Researcher: The target is an Arm DNA-binding domain-containing protein: MIELSNRPTRAKRIVVVQLKDKKPEPFRTCPEIYLKYDKEKIGICLNALWNALAKDGCYENKKCKISYQNIEQLKTLVWE

The starting antibody Fv, numbered sequentially along each chain, is: VH: EVQLQQSGPELVKPGASVKVSCKASGYDFTFDYVYWVKQNHGESLEWIAYIKPYYDEAFYNQKFQGKATVTLDKSSSTAFMHLNSLTSEDSAVYYCARLDDGFLFWGQGTLVTVSA VL: QAVVTQESALTTSPGETVTLTCRSSTGAITDGYLTNWVQEKPDHLFSGLIGVTSRRNPGVPARFSGSLTGDKAVLTITGAQTEDEAIYFCALLKHGAAVFGGGTKLTVL

Modelled complex:
């Protein structure tokens, strides 16, 4: 998977949020996470999350794990 | 760039139903939020509903409960809004809009005219 | 439910800087909203301008900027042009729901 080569296009990249003790939950982009969850629930504000994902492609704190994923990899995973 | 194309204008009689479509060409909006918005004659805007395509979950403004039903055909990247039991108060321009990366992208609008 | 208030009308001139405001009846507009600005031109042509309070939609001219100031959201047009004559709506997005302001009619003379 070539995540950096796909950054300009949104069609192939998604963001997956896994709250502690919860199943992974896909979102199209980072702002949509905050449409559903307040920043207190996630433990990081949107701008800081963008910076972390731009740097590492992933982010983790005691409340959640968040990462960019390829949409094709999501289609092969079994989620509930 | 993604374009939202809505179905054409509708002229219908009171009591009829109408189904407005909103197609995203060349794009899979499975994870987008898709909003439906009514523009009243006084130019005010009201959100009607939104749908989360991945979860096939629709949420409605209480004001439009029972009036509107929103659905999605994922295979064609097309969202639909069905309006039932139309009255003259339902005459308006109806928009779909998708929310992506925190930005709204709007369809061109669908004029619905309810006339005896 | 929140009531979102905007100036009903503003008049400016080409080259002037104009500021449009957006207030919520329920309290300050914070970065907890996905605040958007939308432009409506004749005949019901809607275009997104600003998302996430301050980010310009793709293709939007740099003269449009958004911010939070005090308790309100603000759209600033720096160097207004005659083509900017339009109605401008703010939209507050949170928990899926969208609440629109009443719109500001901007006249450029």
């Amino acid at each position: 998977m070539i995540e950096l080569s796909n950054r300009p296009t949104r069609a192939k990249r998604i963001v997956v949020v896994q709250l502690k003790d919860k199943k992974p939950e896909p979102f199209r982009t980072c702002p949509e996470i905050y449409l559903k969850y307040d920043k207190e629930k996630i433990g990081i504000c949107l701008n800081a999350l963008w910076n972390a994902l731009a740097k590492d492609g992933c982010y983790e704190n005691k409340k959640c794990k968040i990462s960019y994923q390829n949409i094709e990899q999501l289609k092969t995973l079994v989620w509930e | 760039e993604v374009q939202l194309q809505q179905s054409g204008p509708e002229l219908v009689k009171p009591g009829a139903s109408v189904k407005v479509s909103c197609k995203a060409s060349g794009y899979d909006f499975t994870f987008d939020y898709v909003y439906w918005v009514k523009q009243n004659h006084g130019e005010s805007l009201e959100w009607i509903a939104y749908i989360k395509p991945y979860y096939d979950e629709a949420f409605y403004n209480q004001k439009f409960q029972g009036k509107a039903t929103v659905t999605l055909d994922k295979s064609s990247s097309t969202a639909f809004m069905h309006l039932n039991s139309l009255t003259s108060e339902d005459s308006a321009v109806y928009y779909c809009a998708r929310l992506d990366d925190g930005f709204l992208f709007w369809g061109q609008g669908t004029l619905v005219t309810v006339s005896a | 439910q929140a009531v979102v208030t905007q100036e009903s009308a503003l008049t400016t001139s080409p080259g002037e800087t104009v500021t449009l405001t957006c207030r919520s009846s329920t309290g300050a507009i914070t970065d907890g909203y996905l605040t958007n600005w939308v432009q409506e031109k004749p005949d019901h042509l809607f275009s997104g301008l600003i998302g996430v309070t301050s980010r310009r939609n793709p293709g939007v001219p740099a003269r449009f900027s958004g911010s939070l100031t005090g308790d309100k959201a603000v759209l600033t047009i720096t160097g207004a042009q005659t083509e900017d004559e339009a109605i401008y709506f703010c939209a507050l997005l949170k928990h899926g729901a969208a609440v629109f302001g009443g719109g500001t009619k901007l006249t450029v003379l």

All structures and binding effects discussed here are computed predictions, not measurements.

Is VL L93R a neutral change as far as binding goes?

Modeller: No, it's predicted to be detrimental. VL L93, in CDR-L3, only grazes target L35, yet with arginine there the complex can't be modelled reliably. A long, charged side chain may fit poorly beside that hydrophobic residue.

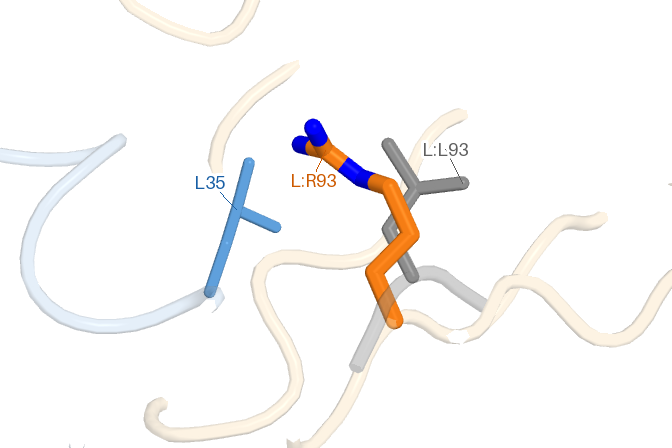
VL L93R beside target L35, with the old side chain gray, the new one orange and the target blue. The close-ups each come from a single predicted structure, whose polar contacts are dashed; a bond that most other predictions lack is treated as absent in the text.

Researcher: How would VH D100Q+D101L with VL K94Y+H95F change the interaction with the target?

Modeller: It's expected to weaken it greatly. In CDR-H3, VH D100 forms a salt bridge with target R10, and VH D101 has a backbone hydrogen bond to target T29. In CDR-L3, VL H95 bonds backbone to backbone with target L35, while VL K94 makes little contact. The mutant has no dependable binding pose, and the blame can't be divided.

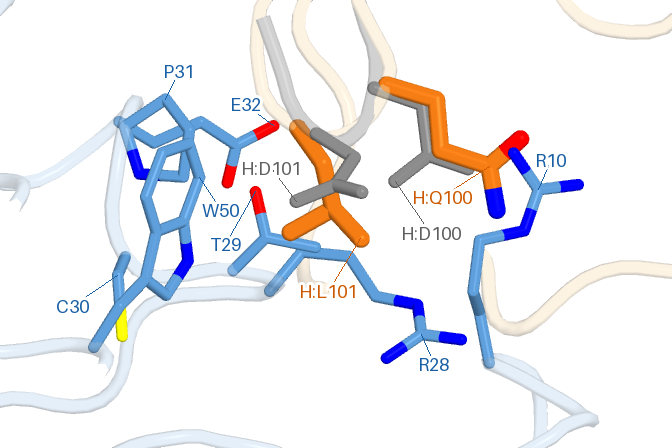
VH D100Q+D101L laid onto the earlier pose, near target R10, T29 and E32.

Researcher: Does VH F31Y outperform the starting design at binding?

Modeller: Yes, it's predicted to, and it becomes the current lead. In CDR-H1, the phenylalanine lies against target P26, R28, I71 and L74, whereas tyrosine keeps only I71. Elsewhere, some packing is lost, but VH K52 gains a salt bridge to target E25, VH G102 a backbone hydrogen bond to target E32, and VL L93 contact with target L35. The benefit may come from that wider resettling.

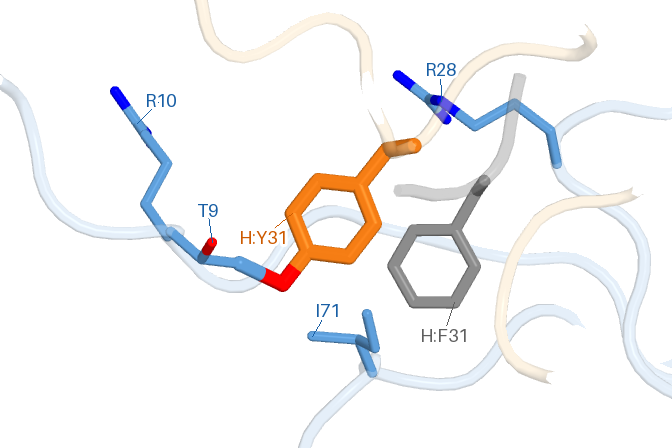
VH F31Y near target R28 and I71, with the old binder laid onto the new pose.

Researcher: Give me a call on VH Y54P+D100S+D101E with VL G96D: keep, cut, or indifferent?

Modeller: Cut; predicted binding worsens sharply. In the current lead, VH Y54 in CDR-H2 covers target I14, P26, F27, I71 and L74. VH D100 pairs with target R28, VH D101 bonds to target T29 and E32, and the VL G96 backbone bonds to target L35. No convincing pose remains. Removing an aromatic ring from a hydrophobic patch is one plausible cause among several.

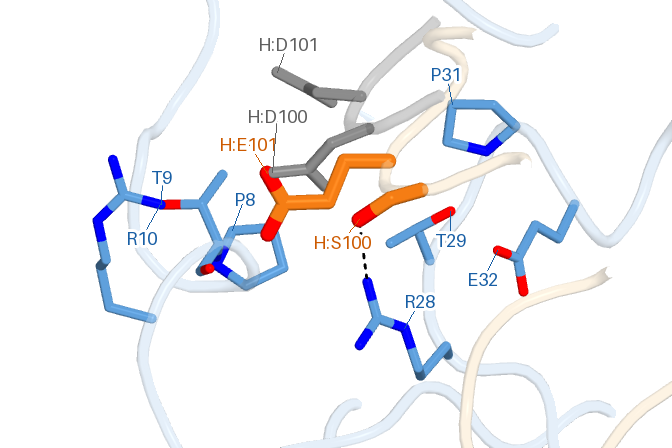
VH D100S+D101E with target R28, T29 and E32.

Researcher: Is VH K52F with VL G32D neutral for binding?

Modeller: Yes, about neutral in the prediction, so it isn't adopted. In CDR-H2, VH K52 pairs with target E25 but sits near the like-charged target K36; phenylalanine finds no stable contact. In CDR-L1, VL G32 just brushes target Y34, while aspartate rests against target Y34 and K39. The pose shifts, and VL gains at target L46 and N47 may offset VH losses at target I71 and L74.

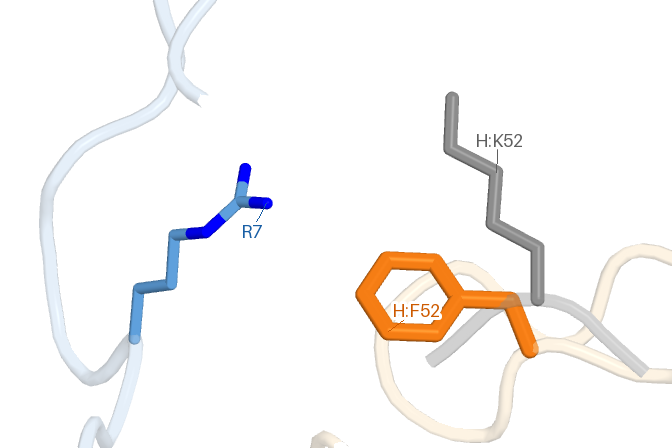
VH K52F with target R7, the old binder laid onto the new pose.

Researcher: What would VH Y33F+D101E+G102A with VL K94Q do to the interaction?

Modeller: It would weaken it severely, by the prediction. VH Y33 in CDR-H1 leans on target E32 and L35, VH D101 and G102 make backbone hydrogen bonds to target E32, and VL K94 pairs with target D38. The mutations look mild, but together they remove a hydroxyl and a charge and may distort CDR-H3. The mutant can't be placed with confidence.

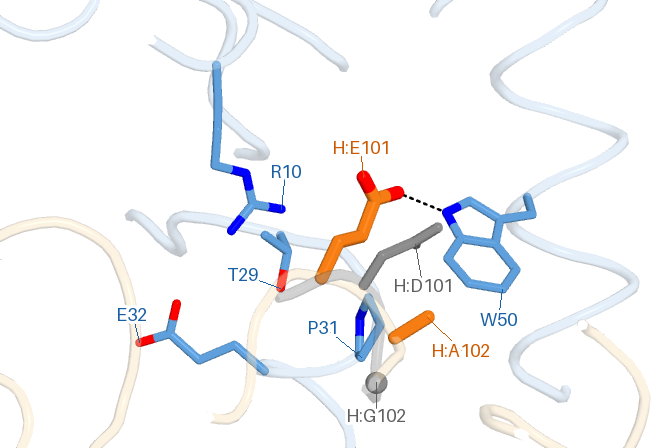
VH D101E+G102A near target T29, P31 and E32.

Researcher: Does VH K52E+L99Y with VL D31E+G32I outperform the current lead?

Modeller: No, it's predicted to underperform badly, with no trustworthy pose. VH K52E puts an acid where lysine paired with target E25, and VH L99Y enlarges a CDR-H3 residue already against target L35. Repulsion or crowding could be responsible. VL D31 and G32 only skim target K39 and Y34, though their mutations may contribute too.

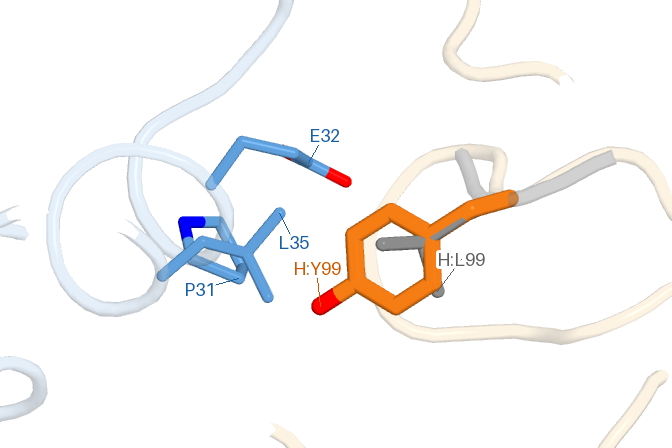
VH L99Y laid onto the earlier pose, beside target P31, E32 and L35.

Researcher: Keep, cut, or indifferent on VH Y33I with VL L34V?

Modeller: Cut; computed binding is far worse. VH Y33 contacts target E32 and L35, and VL L34 in CDR-L1 contacts target P31 and L35. The mutant has no well-defined pose, perhaps because shortening both side chains loosens the grip on that helix.

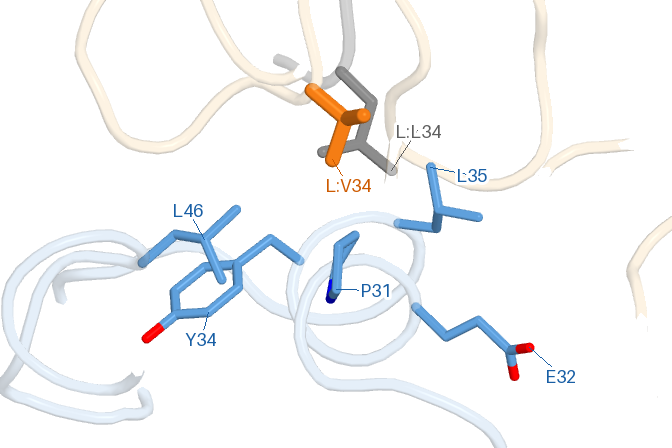
VL L34V with target P31, Y34 and L35.

Researcher: Is VH Y31F with VL D31W+L93I+K94S a neutral change?

Modeller: No, it's predicted to be highly detrimental. It undoes the tyrosine that meets target I71, adds bulk near target K39, reshapes VL L93 against target L35 and removes the VL K94 salt bridge to target D38. No reliable pose emerges. Since the starting design docks with VH F31, the VL mutations probably contribute.

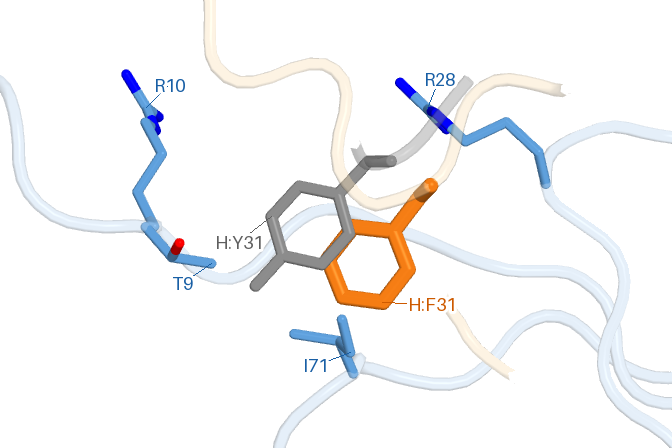
VH Y31F laid onto the earlier pose, near target R28 and I71.

Researcher: How would VH K52F alone change the interaction?

Modeller: It's expected to weaken it. The salt bridge to target E25 goes, and phenylalanine again finds no lasting partner. VL K94 also loses its bridge to target D38. Relief from the charge of target K36, and new packing elsewhere on target E25, W50 and L74, apparently don't compensate.

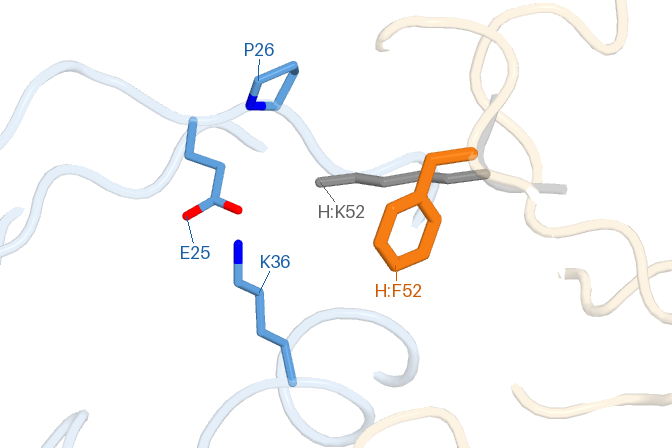
VH K52F near target E25, P26 and K36.

Researcher: Does VH Y33V+K52F outperform the current lead at binding?

Modeller: Yes, by a wide predicted margin, and both mutations are carried forward. VH V33 keeps the tyrosine's contacts with target E32 and L35, while VH F52, replacing the salt-bridging lysine, now nestles against target F27, E32, L35 and K36. VH Y35 and Y50 also engage target L35. Since VH K52F alone is unfavorable, the likely explanation is that the smaller valine makes room for the ring.

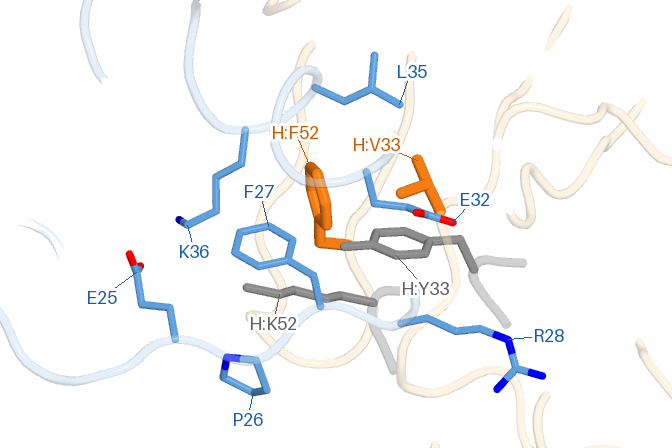
VH Y33V+K52F with target F27, E32, L35 and K36.

Researcher: What's your call on VH Y55I+F59W: keep, cut, or indifferent?

Modeller: Cut; modelled binding worsens. In CDR-H2, VH Y55 lies along target E25, P26 and K36 and hydrogen-bonds to the P26 backbone. Isoleucine, lacking the ring and hydroxyl, retains only K36. VH F59W firms up a marginal contact with that same lysine, seemingly too little to repay the loss.

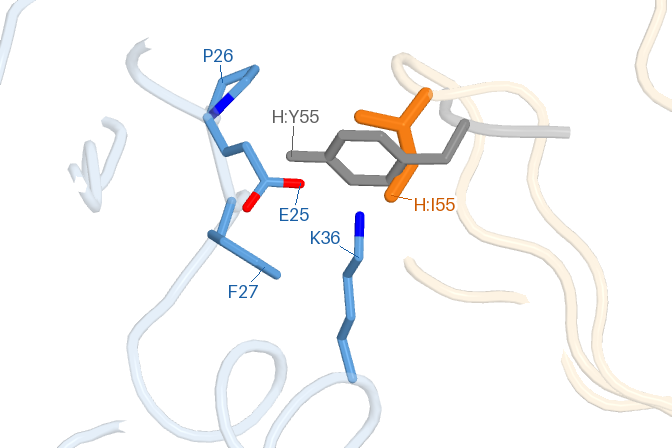
VH Y55I beside target E25, P26 and K36.

Researcher: Is VH P53V+Y55D+F103K with VL G32D neutral as far as binding goes?

Modeller: No, it's predicted to be beneficial, and this mutant becomes the current lead. VH D55 trades the tyrosine's contacts for a salt bridge with target K36, despite lying near the acidic target E25. VL D32 pairs with target K39, where glycine had no regular partner. Neither VH 53 in CDR-H2 nor VH 103 in CDR-H3 holds a target contact before or after. Matching the lysines with acids plausibly helps, but no mutation is isolated here.

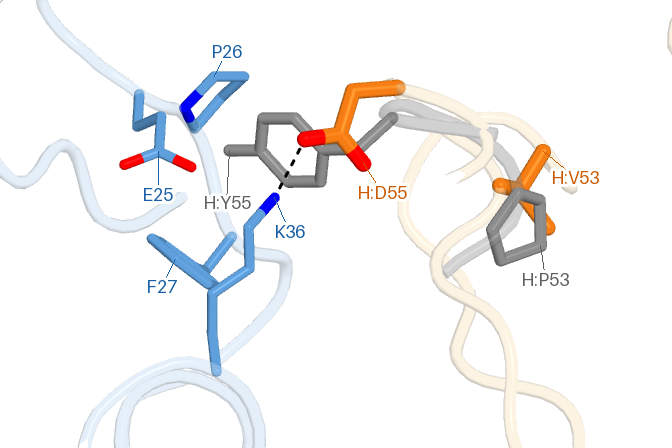
VH P53V+Y55D near target E25, P26 and K36.

Researcher: How would VH Y50W+D100W affect the interaction?

Modeller: It would weaken predicted binding greatly. In CDR-H2, VH W50 still touches target L35 but loses the tyrosine's hydrogen bond to its backbone. VH W100 escapes the like charge of target E32 and meets target R10 and T29. However, VH D28 and D32 both let go of target R28. The bulky rings may cost more in polar contacts than they add in packing.

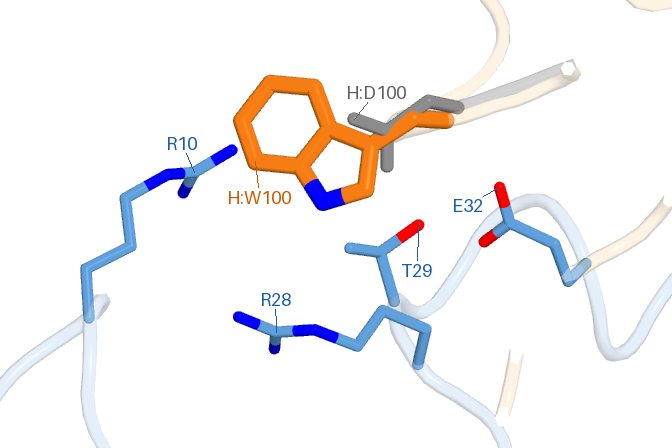
VH D100W among target R10, R28, T29 and E32.

Researcher: Does VL H95W bind better than the current lead?

Modeller: No, they're predicted to perform alike, so histidine stays. Both residues lie against target K36, Y37 and D38 and bond to the backbone of target Y34 and K36. Tryptophan drops the hydrogen bond to target L35, but apparently preserves enough of the rest.

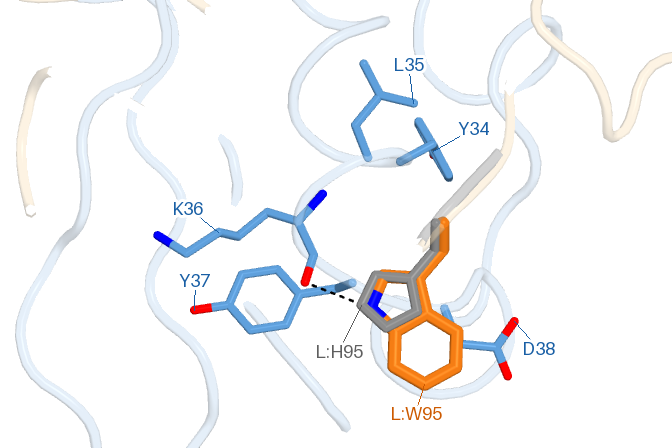
VL H95W alongside target Y34, L35, K36, Y37 and D38.

Researcher: Give me a call on VH D28T with VL D32E: keep, cut, or indifferent?

Modeller: Cut; binding is expected to worsen. In CDR-H1, VH D28T loses a backbone hydrogen bond to target R28, and the VH D32 salt bridge to that arginine goes too. The longer VL E32 reaches target C45 and L46, bonding to the latter's backbone, but touches target K39 without the salt bridge. Either lost charge pair could matter.

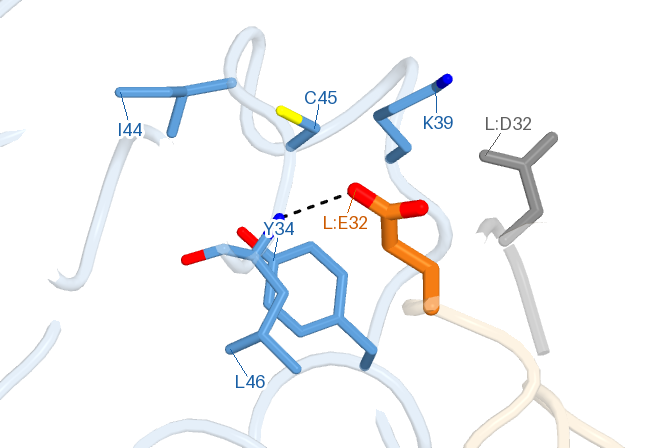
VL D32E with target K39, C45 and L46.

Researcher: Is VL G96W a neutral change?

Modeller: No, it's strongly detrimental in the prediction. This CDR-L3 glycine hardly meets target L35, whereas tryptophan presses on target E32 and L35 and gains a backbone bond to the latter. But the pose shifts: VH D28 loses target R28, and VH Y31 loses target I14 and P26. The ring seems to gain local contacts by displacing CDR-H1.

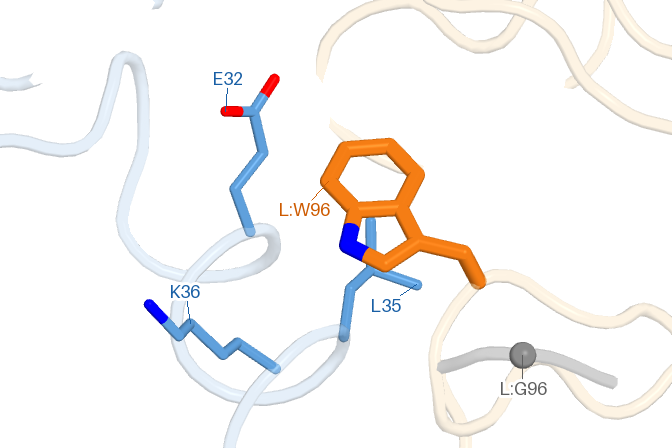
VL G96W near target E32, L35 and K36, with the old binder laid onto the new pose.

Researcher: Which design is best overall?

Modeller: The one carrying VH F31Y+Y33V+K52F+P53V+Y55D+F103K and VL G32D. It's predicted to bind far better than the start, with a confidently modelled interface. Its sequence is: VH: EVQLQQSGPELVKPGASVKVSCKASGYDFTYDVVYWVKQNHGESLEWIAYIFVYDDEAFYNQKFQGKATVTLDKSSSTAFMHLNSLTSEDSAVYYCARLDDGKLFWGQGTLVTVSA VL: QAVVTQESALTTSPGETVTLTCRSSTGAITDDYLTNWVQEKPDHLFSGLIGVTSRRNPGVPARFSGSLTGDKAVLTITGAQTEDEAIYFCALLKHGAAVFGGGTKLTVL

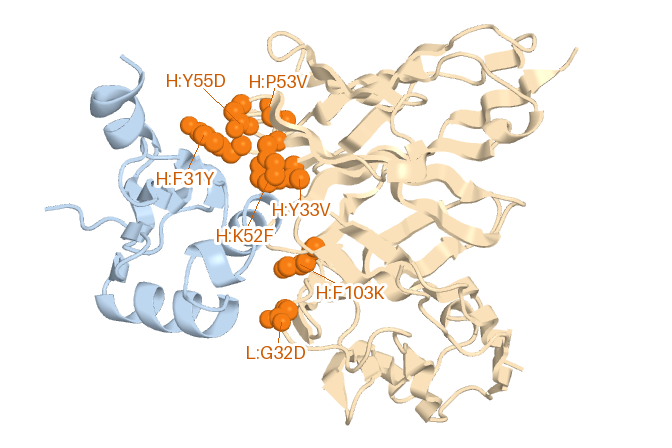
The whole final complex, with the target pale blue, the binder pale orange and side chains that differ from the start as orange spheres.

Researcher: What does this target want from a binder?

Modeller: The predictions favor a snug, largely hydrophobic fit around the target helix bearing P31, E32 and L35. That means phenylalanine at VH 52 together with a small valine at VH 33, supported by VH Y35, Y50 and L99 and VL L34. Nearby, the aromatic VH Y31 and Y54 cover target P26, and VL 95 accepts either histidine or tryptophan.

Around that core, they favor acids facing the target's basic residues: VH D55 and E57 at target K36, VH D32 at target R28, and VL D32 at target K39, where aspartate makes a bridge that glutamate doesn't. The best design also holds hydrogen bonds from VH D28, Y50 and D101 to target R28, L35 and T29, respectively.

They disfavor arginine at VL 93, tryptophan at VL 96, and VH K52F on its own. Mutants altering VH 99 to 102 also fare poorly, though always with other mutations present. Avoid added bulk that wins a local contact at the expense of the rest of the interface.